# Designing a minibinder for an IclR-type helix-turn-helix domain

The target is an HTH iclR-type domain-containing protein, possibly just one domain of it. Helix-turn-helix domains are best known for binding DNA. Structures and outcomes here are all computed, not measured, so whether any of these designs really binds is unknown.

Target sequence: MAEKKYNSSSQERGYRVLLLLAGHEFDGLAPGQLAEALKTNPSNITRDLRVLQEVGLAEPLPTDQRRWRLGPKLIQVATQFQQSLTEIKRRADEVQQRYTRTPS

The binder is a 90-residue minibinder.

Starting design: SKALLFAKLRKQFDKLADEAASPAQRNAIKKLAQRGQVLLASVPGVVGVTVELVVNKDGTATAIVTLENAKGKKAPYFLTQPITDDDDNQ

Predicted complex (target, then binder):
């Protein structure tokens, strides 16, 4: 019925490419390695990588442009998430201190 | 240990912030330091870290954070931050 309404094989493949790049920060992965891992052709992978690159989630390895790694946007997103957690902890600590303080 | 790497990273960014040409540049360096810490925390196998700052003519600063693994491979990351006074308006 609506099982595939919010899903597409090419979009899902792009997400899987992103996840496969994790842990390859020093050596990167070649498009052929990604194509083999995802059981698809290299032209699909090159297209996925270009889309990811356009939004900053993947980039060519600076020392070997034929290979790819996670891009800097992911660091920015992770930093924003960490800042949000820090603020939540600060608010929780503030609330706890209000309940444990004696009026002066 | 990674605790020593975080201390080394912080020291390098603190030096860059102390040498900043303006409060806006110092603020940009502080924001770059936060992103550098997340980068270092996120990449496994790091045994060395260095930072270089480039102040660009377009009003941005780029921190070149270079990670090194035990095999001697280096992974440079180019983290760019605007140098603006807009943060003074908060």
């Amino acid at each position: 019925m609506a099982e595939k309404k919010y899903n597409s094989s090419s979009q899902e493949r792009g997400y899987r490419v992103l996840l496969l790049l994790a842990g390859h920060e020093f050596d990167g992965l070649a498009p052929g390695q990604l194509a083999e891992a995802l059981k698809t052709n290299p032209s699909n992978i090159t297209r996925d990588l270009r889309v990811l690159q356009e939004v900053g989630l993947a980039e060519p390895l600076p020392t070997d442009q034929r290979r790819w790694r996670l891009g800097p946007k992911l660091i920015q997103v992770a930093t924003q998430f960490q800042q949000s957690l820090t603020e939540i902890k600060r608010r929780a600590d503030e609330v706890q201190q209000r309940y444990t303080r004696t009026p002066s | 240990s990674k605790a020593l790497l975080f201390a080394k990273l912080r020291k390098q960014f603190d030096k860059l912030a102390d040498e900043a040409a303006s409060p806006a540049q110092r603020n940009a360096i502080k924001k770059l330091a936060q992103r550098g810490q997340v980068l270092l925390a996120s990449v496994p196998g790091v045994v060395g870290v260095t930072v270089e700052l480039v102040v660009n003519k377009d009003g941005t600063a780029t921190a070149i954070v270079t990670l090194e693994n035990a095999k001697g491979k280096k992974a440079p990351y180019f983290l760019t931050q605007p140098i603006t006074d807009d943060d003074d308006n908060q």

The starting design meets the target with one helix, a loop and two strands. Binder helix 2 lies against a target helix, where Gln34 hydrogen-bonds to target Gln83, Arg35 and Val38 pack around target Thr79, and Leu39 reaches target Ile75. In the loop after that helix, Val43 and Val46 sit against target Phe26. Strands 2 and 3 surround the same phenylalanine with Leu67, Asn69, Lys73 and Ala75, and Lys73 also forms a salt bridge with target Asp27. Further along strand 3, Pro76, Tyr77 and Phe78 cover target Pro62 and Arg69.

Each new design is made from the incumbent, the best design so far, and compared with it.

## Strand 2, beside target Phe26

What happens if Asn69, on binder strand 2, takes a negative charge through Asn69Asp? The mutation is predicted to impair binding severely, and the starting design stays the incumbent. Asn69 packs against target Phe26, but with Asp the model finds no binding arrangement it trusts, so the new contacts can't be read. The likely problem is charge: an acid is a poor partner for an aromatic ring, and target Glu25 and Asp27 flank that ring in sequence.

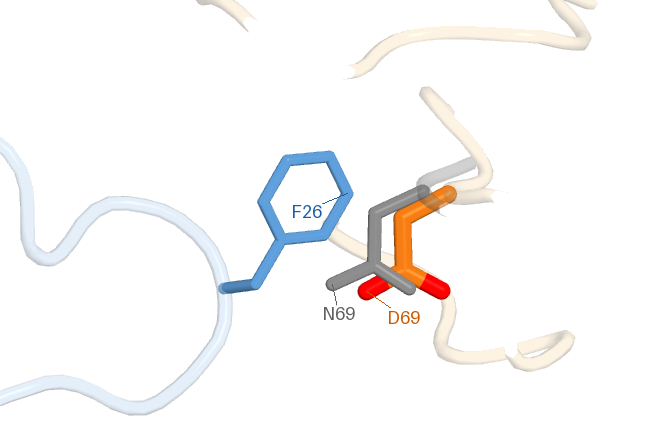
Close-up of Asn69Asp beside target Phe26, with the old side chain in gray, the new one in orange and the target residue in blue. In every panel, a dashed line is a polar contact in that particular model; a bond that most other predictions lack is treated as absent in the text.

Next door on strand 2, Glu68 only grazes target Phe26. Does reversing its charge with Glu68Lys matter? The calculation strongly disfavors it, and the incumbent holds. Again no reliable pose emerges. The contacts don't explain such a large effect, since Glu68 does little at the interface and a lysine might have been expected to suit the nearby target acids.

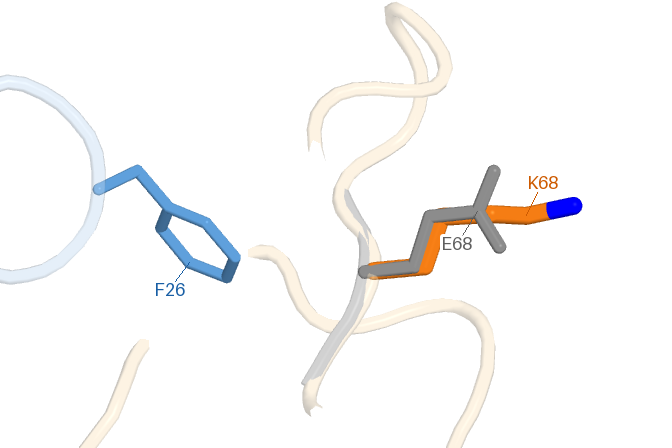
Close-up of Glu68Lys near target Phe26, with the variant laid onto the earlier design's pose.

## Helix 2, facing the target helix

How does the helix respond when a long, charged side chain becomes a short, polar one, as in Arg35Ser? This design is predicted to improve binding and becomes the incumbent. Arg35 packs on target Gln76 and Thr79, whereas Ser35 only brushes target Ile75 and Thr79. Contact alone would point the other way. One possible reason is size, if a compact side chain fits more easily here than a long one.

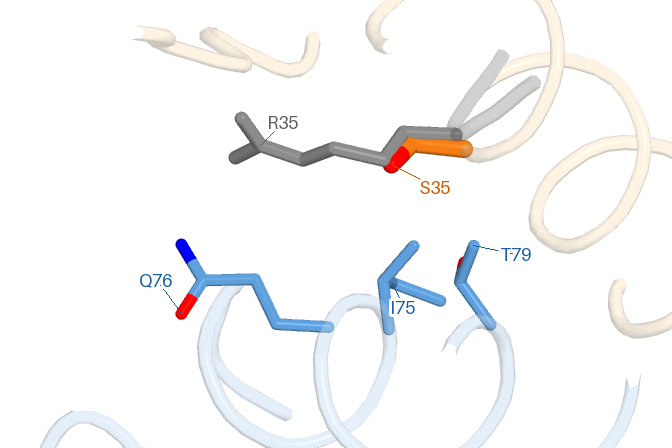
Close-up of Arg35Ser near target Ile75, Gln76 and Thr79.

One helical turn on, Val38 packs on target Ala78 and Thr79. Can that position take an acid, Val38Glu? Binding is predicted to be much impaired, so the Ser35 design remains the incumbent. The model no longer places the binder with confidence. Presumably the charge is the trouble, because a small greasy contact gives a carboxylate nothing to pair with.

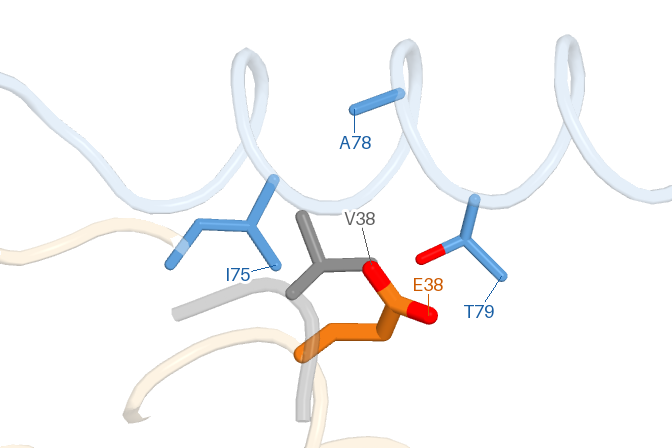
Close-up of Val38Glu near target Ile75, Ala78 and Thr79.

## Strand 3, at target Pro62

Pro76, on binder strand 3, packs on target Pro62 while its backbone hydrogen-bonds to target Arg69. Would a large aromatic do more there, as in Pro76Tyr? The calculation disfavors it by a wide margin, and the incumbent is unchanged. The backbone hydrogen bond survives, but the side chain now rests on target Thr63 instead of Pro62. Tyr is probably too bulky to replace the compact proline-to-proline contact.

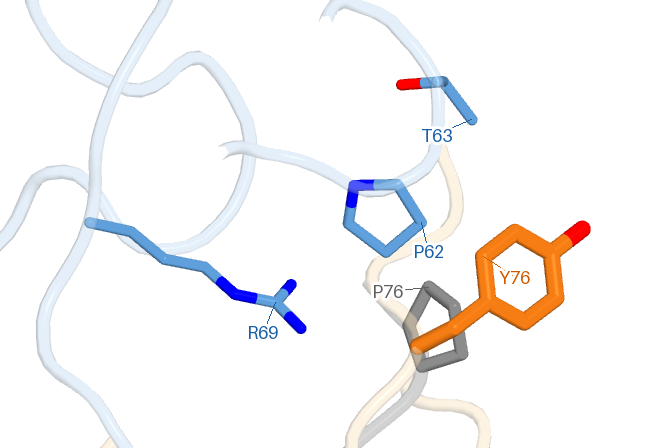
Close-up of Pro76Tyr near target Pro62, Thr63 and Arg69.

## Both strands around target Phe26

What if several residues change together: Leu67Tyr on strand 2, Lys73Glu on strand 3 and Gln90Glu in the terminal loop? The combination is predicted to be far worse than the incumbent, which stays. Leu67 packs on target Phe26, Lys73 does too and pairs with target Asp27, and Gln90 has no steady contact. The new pose is too uncertain to interpret. Lys73Glu would set an acid against Asp27, a plausible source of harm, but the three mutations can't be separated.

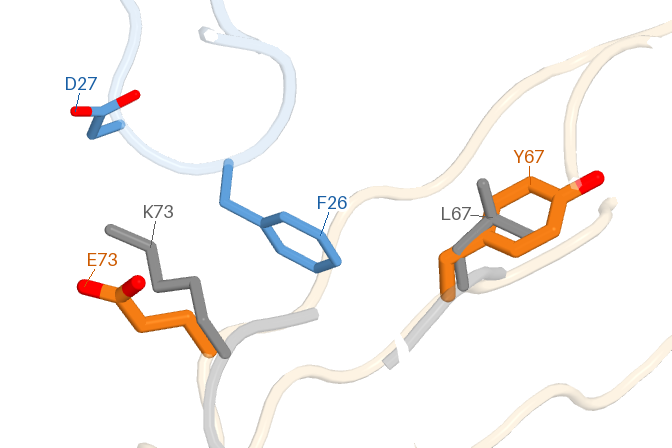
Close-up of Lys73Glu and Leu67Tyr near target Phe26 and Asp27.

A second combination puts Leu67Arg and Glu68Phe on strand 2 and Lys74Asp on strand 3. How does this redistribution of charge and grease fare? Very poorly by the calculation, and the incumbent keeps its place. Of the original residues, Leu67 packs firmly on target Phe26, while Glu68 and Lys74 merely skim it. With no dependable pose for the variant, the loss can't be assigned to one mutation, though swapping a greasy leucine for a charged arginine may well contribute.

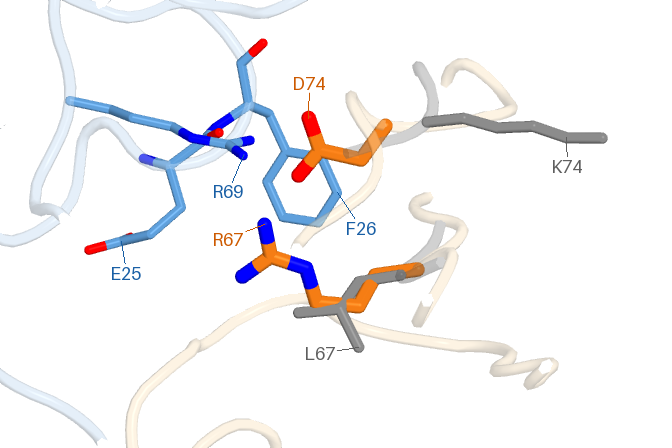
Close-up of Leu67Arg and Lys74Asp near target Glu25, Phe26 and Arg69, with the variant laid onto the earlier design's pose.

## The end of the helix and the Asp27 salt bridge

Now two distant sites change at once: Gln34Leu on helix 2 and Lys73Tyr on strand 3. Do they work together? The pair is predicted to impair binding, and the incumbent stands. Leu34 gives up the hydrogen bond to target Gln83 but packs on target Thr79 and Gln83. Tyr73 still packs on target Phe26, yet the salt bridge to target Asp27 is gone. Losing that charge pairing may explain the result, but this design alone can't show which mutation is responsible.

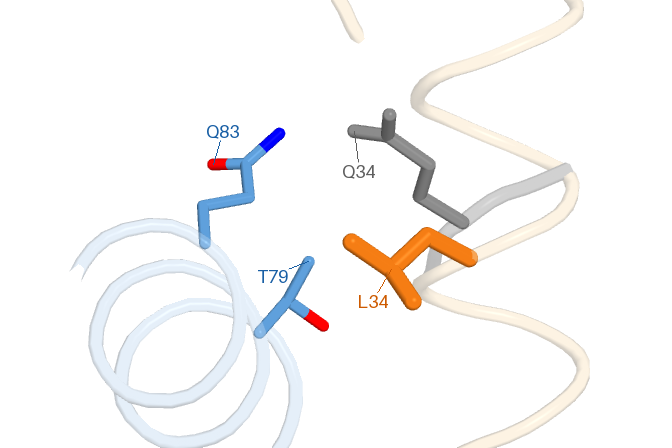
Close-up of Gln34Leu near target Thr79 and Gln83.

What does Lys73Tyr do by itself? It too is disfavored by the calculation, so the incumbent carries on. The contacts change as before: Tyr73 keeps its place against target Phe26 and loses the salt bridge with target Asp27. The mutation is therefore harmful in the model without any help from Gln34Leu, most simply because a neutral ring can't replace lysine's positive charge.

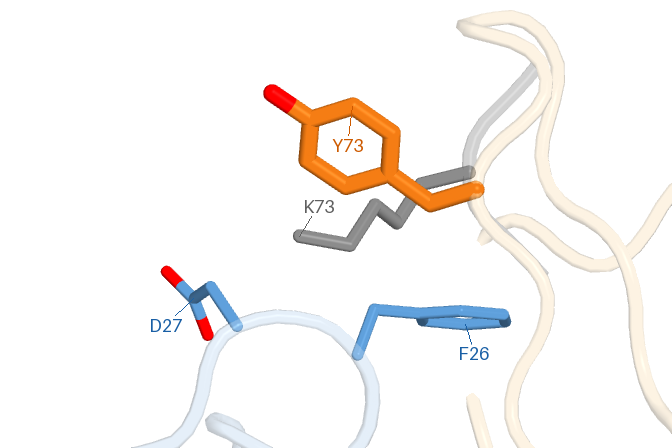
Close-up of Lys73Tyr near target Phe26 and Asp27.

## Helix 2 and the loop that follows

Ser35 makes only light contact. Could a greasier residue use the site better, with Ser35Ile on helix 2 joined by Val43Ala in the loop? Together they are predicted to be worse than the incumbent, which is kept. Ile35 packs on target Ile75, Gln76 and Thr79, and binder Tyr77 gains contact with Ile75. Ala43, however, holds on to target Glu25 and loses Phe26. The smaller side chain at 43 may cost more than the helix gains, but the two effects aren't isolated.

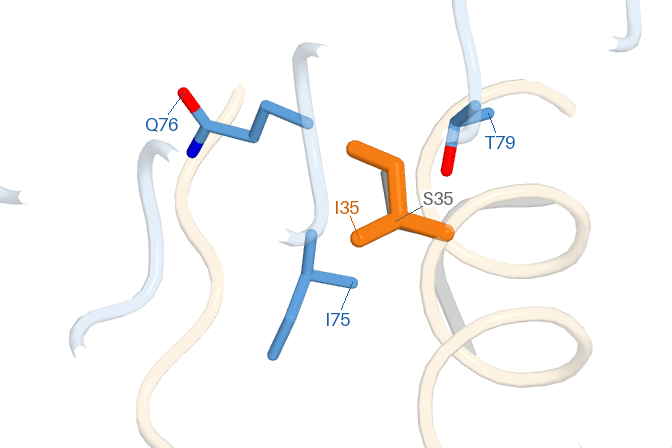
Close-up of Ser35Ile near target Ile75, Gln76 and Thr79.

## Strand 3 in detail

Ala75 is a small residue on strand 3 that packs on target Phe26. What does an acid do there, in Ala75Asp? Predicted binding falls sharply, and the incumbent is retained. No credible pose remains to examine. The likely reason is that Asp brings a charge to a spot where a small, nonpolar side chain had met an aromatic ring.

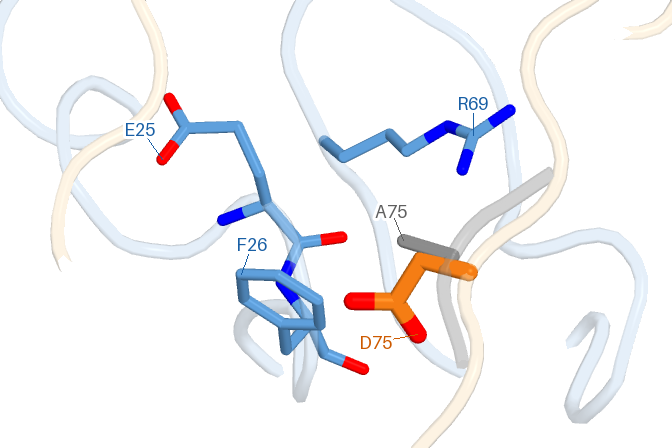
Close-up of Ala75Asp near target Glu25, Phe26 and Arg69, with the variant laid onto the earlier design's pose.

Pro76 can also be swapped for something smaller than Tyr. Is Pro76Asn a workable choice? The calculation disfavors it, though less severely than it did Tyr, and the incumbent stays. Asn76 keeps the backbone hydrogen bond to target Arg69 but no longer packs on target Pro62. That suggests the nonpolar proline contact matters in its own right, and a polar side chain doesn't supply it.

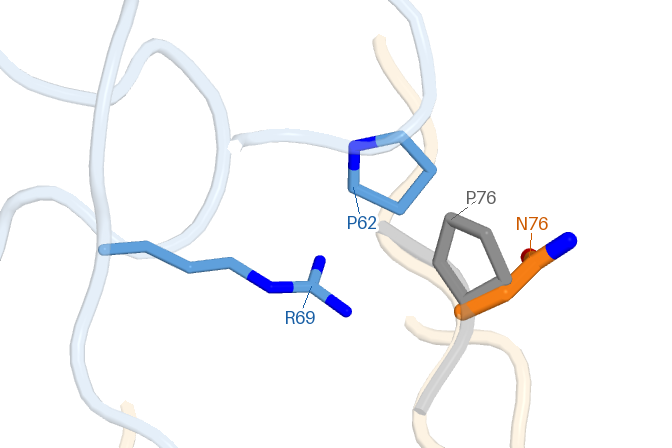
Close-up of Pro76Asn near target Pro62 and Arg69.

What about acids on both strands, Asn69Asp with Pro76Asp? This design is predicted to bind far less well than the incumbent, which remains in place. The model again commits to no clear arrangement. Asn69Asp was just as damaging in the starting design, so it could account for the loss alone, and the share due to Pro76Asp stays unknown.

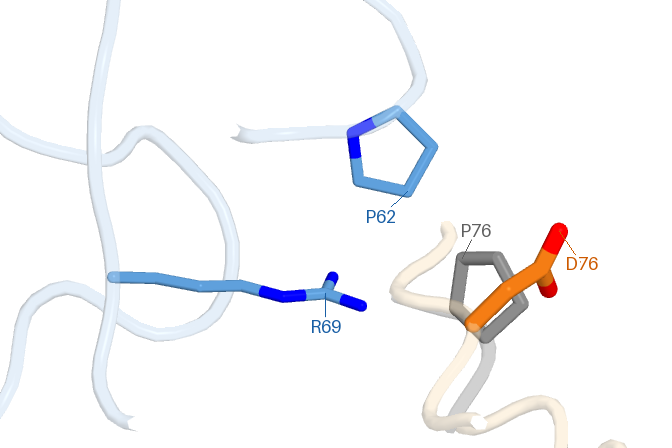
Close-up of Pro76Asp near target Pro62 and Arg69.

Suppose one acid goes on the helix and another on the strand, Val38Glu with Ala75Asp. Does either offset the other? Not in the calculation, which strongly disfavors the pair and leaves the incumbent as it was. Each mutation was severely harmful alone, and together they still yield no trustworthy pose. Both replace a nonpolar contact, one at target Ala78 and Thr79 and the other at Phe26, with a charge.

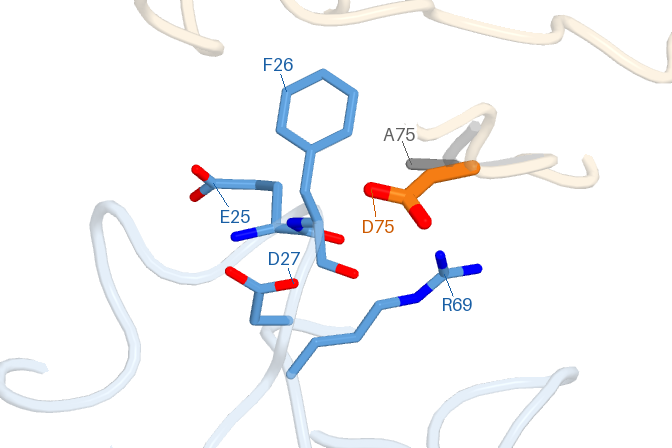
Close-up of Ala75Asp near target Glu25, Phe26, Asp27 and Arg69, with the variant laid onto the earlier design's pose.

A broader change combines Val38Asp on the helix with Ala75Tyr and Tyr77Arg on strand 3. Can the interface absorb all three? The prediction is a large loss, and the incumbent survives. Tyr77 normally packs on target Glu25 and Arg69, but the variant's own contacts can't be read with any confidence. Val38Asp repeats the problem of an acid at a greasy position and may be enough to cause the loss, while the parts played by Tyr75 and Arg77 remain open.

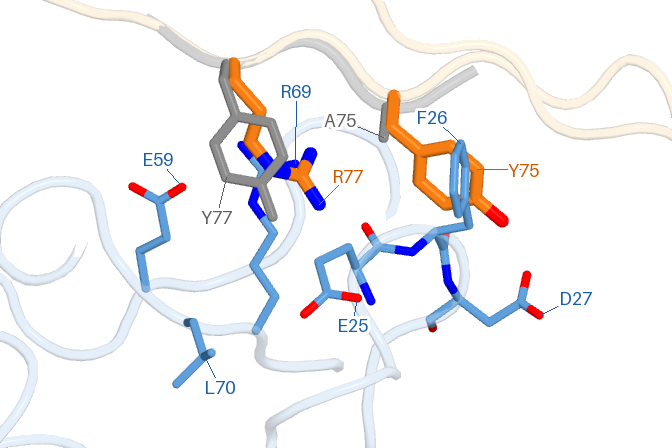
Close-up of Tyr77Arg and Ala75Tyr near target Glu25, Phe26, Asp27, Glu59, Arg69 and Leu70, with the variant laid onto the earlier design's pose.

## Helix 2 together with its neighbors

What if Val38 stays greasy but grows slightly, as Val38Ile, while Phe78 on strand 3 becomes His? This design is predicted to improve binding and takes over as the incumbent. Ile38 keeps target Ala78 and Thr79 and extends to Gln82. Position 78 touches the target only lightly both before and after, and the side chain of binder Tyr77 gains a hydrogen bond to the backbone of target Leu70. Ile38's larger nonpolar surface is a reasonable explanation, although Phe78His may share the credit.

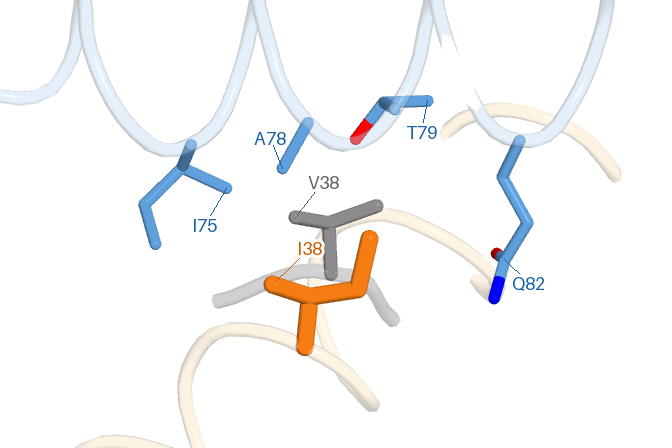
Close-up of Val38Ile near target Ile75, Ala78, Thr79 and Gln82.

How much does the hydrogen bond from Gln34 to target Gln83 matter? Gln34Ala removes it, and Asn89Asp changes a loop residue with no steady contact. The calculation sees practically no difference, so the incumbent is kept. Ala34 just touches target Thr79, while Ile38 now packs on target Ile75 as well. The hydrogen bond may be worth little here, unless the second mutation or that new contact masks its loss.

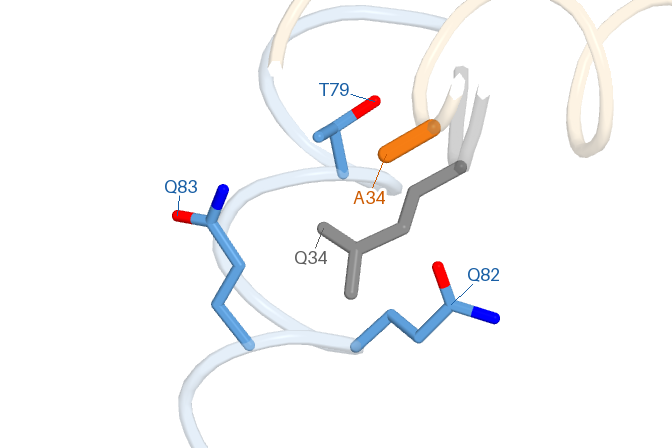
Close-up of Gln34Ala near target Thr79, Gln82 and Gln83.

Does position 34 prefer a larger nonpolar residue? Gln34Ile tests this alongside Ala41Ser, also on helix 2, and Pro44Lys in the loop. The combination is favored by the calculation and becomes the incumbent. Ile34 trades the hydrogen bond for packing on target Thr79, Gln82 and Gln83. Position 41 has no steady contact either way, and Lys44 gives up target Gly23 for a faint touch on Phe26. The broader contact of Ile34 is the most visible gain, but the three mutations aren't separated.

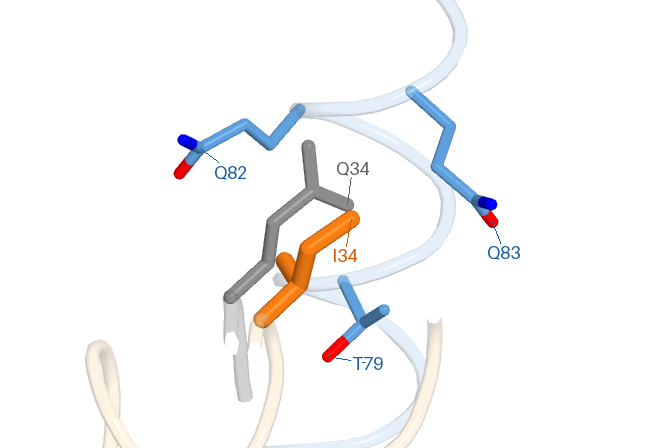
Close-up of Gln34Ile near target Thr79, Gln82 and Gln83.

## The finished interface

That last design is the best overall. It carries Gln34Ile, Arg35Ser, Val38Ile, Ala41Ser, Pro44Lys and Phe78His, and is predicted to be far better than the starting design, with an interface the model is confident about.

Final design: SKALLFAKLRKQFDKLADEAASPAQRNAIKKLAISGQILLSSVKGVVGVTVELVVNKDGTATAIVTLENAKGKKAPYHLTQPITDDDDNQ

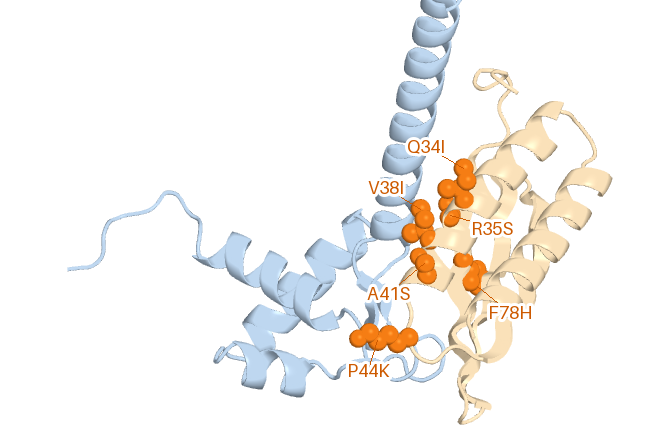
The whole final complex, with the target in pale blue, the binder in pale orange and the side chains that differ from the start shown as orange spheres.

## What this target wants from a binder

The predictions favor a nonpolar stripe on helix 2. In the final model, Ile34, Ile38 and Leu39 run along the target helix from Ile75 to Gln83. Position 38 should stay aliphatic: Glu was severely disfavored alone, Asp failed within a combination, and Ile appeared in an improved pair. Ile also looks promising at 34, though only from a combination. Between them, position 35 favors a small polar Ser over Arg, and in the final model Ser35 hydrogen-bonds to target Thr79. Ile at 35 fared worse, but only alongside a change at 43.

Target Phe26 wants a close, mostly nonpolar surround from Val43, Val46, Leu67 and Ala75, with neutral Asn69 beside them. Acids at 69 and 75 are the clearest things to avoid. Position 68 is best left as Glu, even though the contacts don't say why. Beside this pocket, Lys73 should keep its positive charge for target Asp27, since Tyr was worse even on its own.

At the far edge, the predictions favor keeping Pro76 against target Pro62. Tyr and Asn both preserved the backbone hydrogen bond to target Arg69 and still lost ground, so that bond isn't enough by itself. Tyr77 is worth keeping too, as it packs on target Glu25 and Arg69 and hydrogen-bonds to the backbone of Leu70, although its only replacement was tried together with other mutations.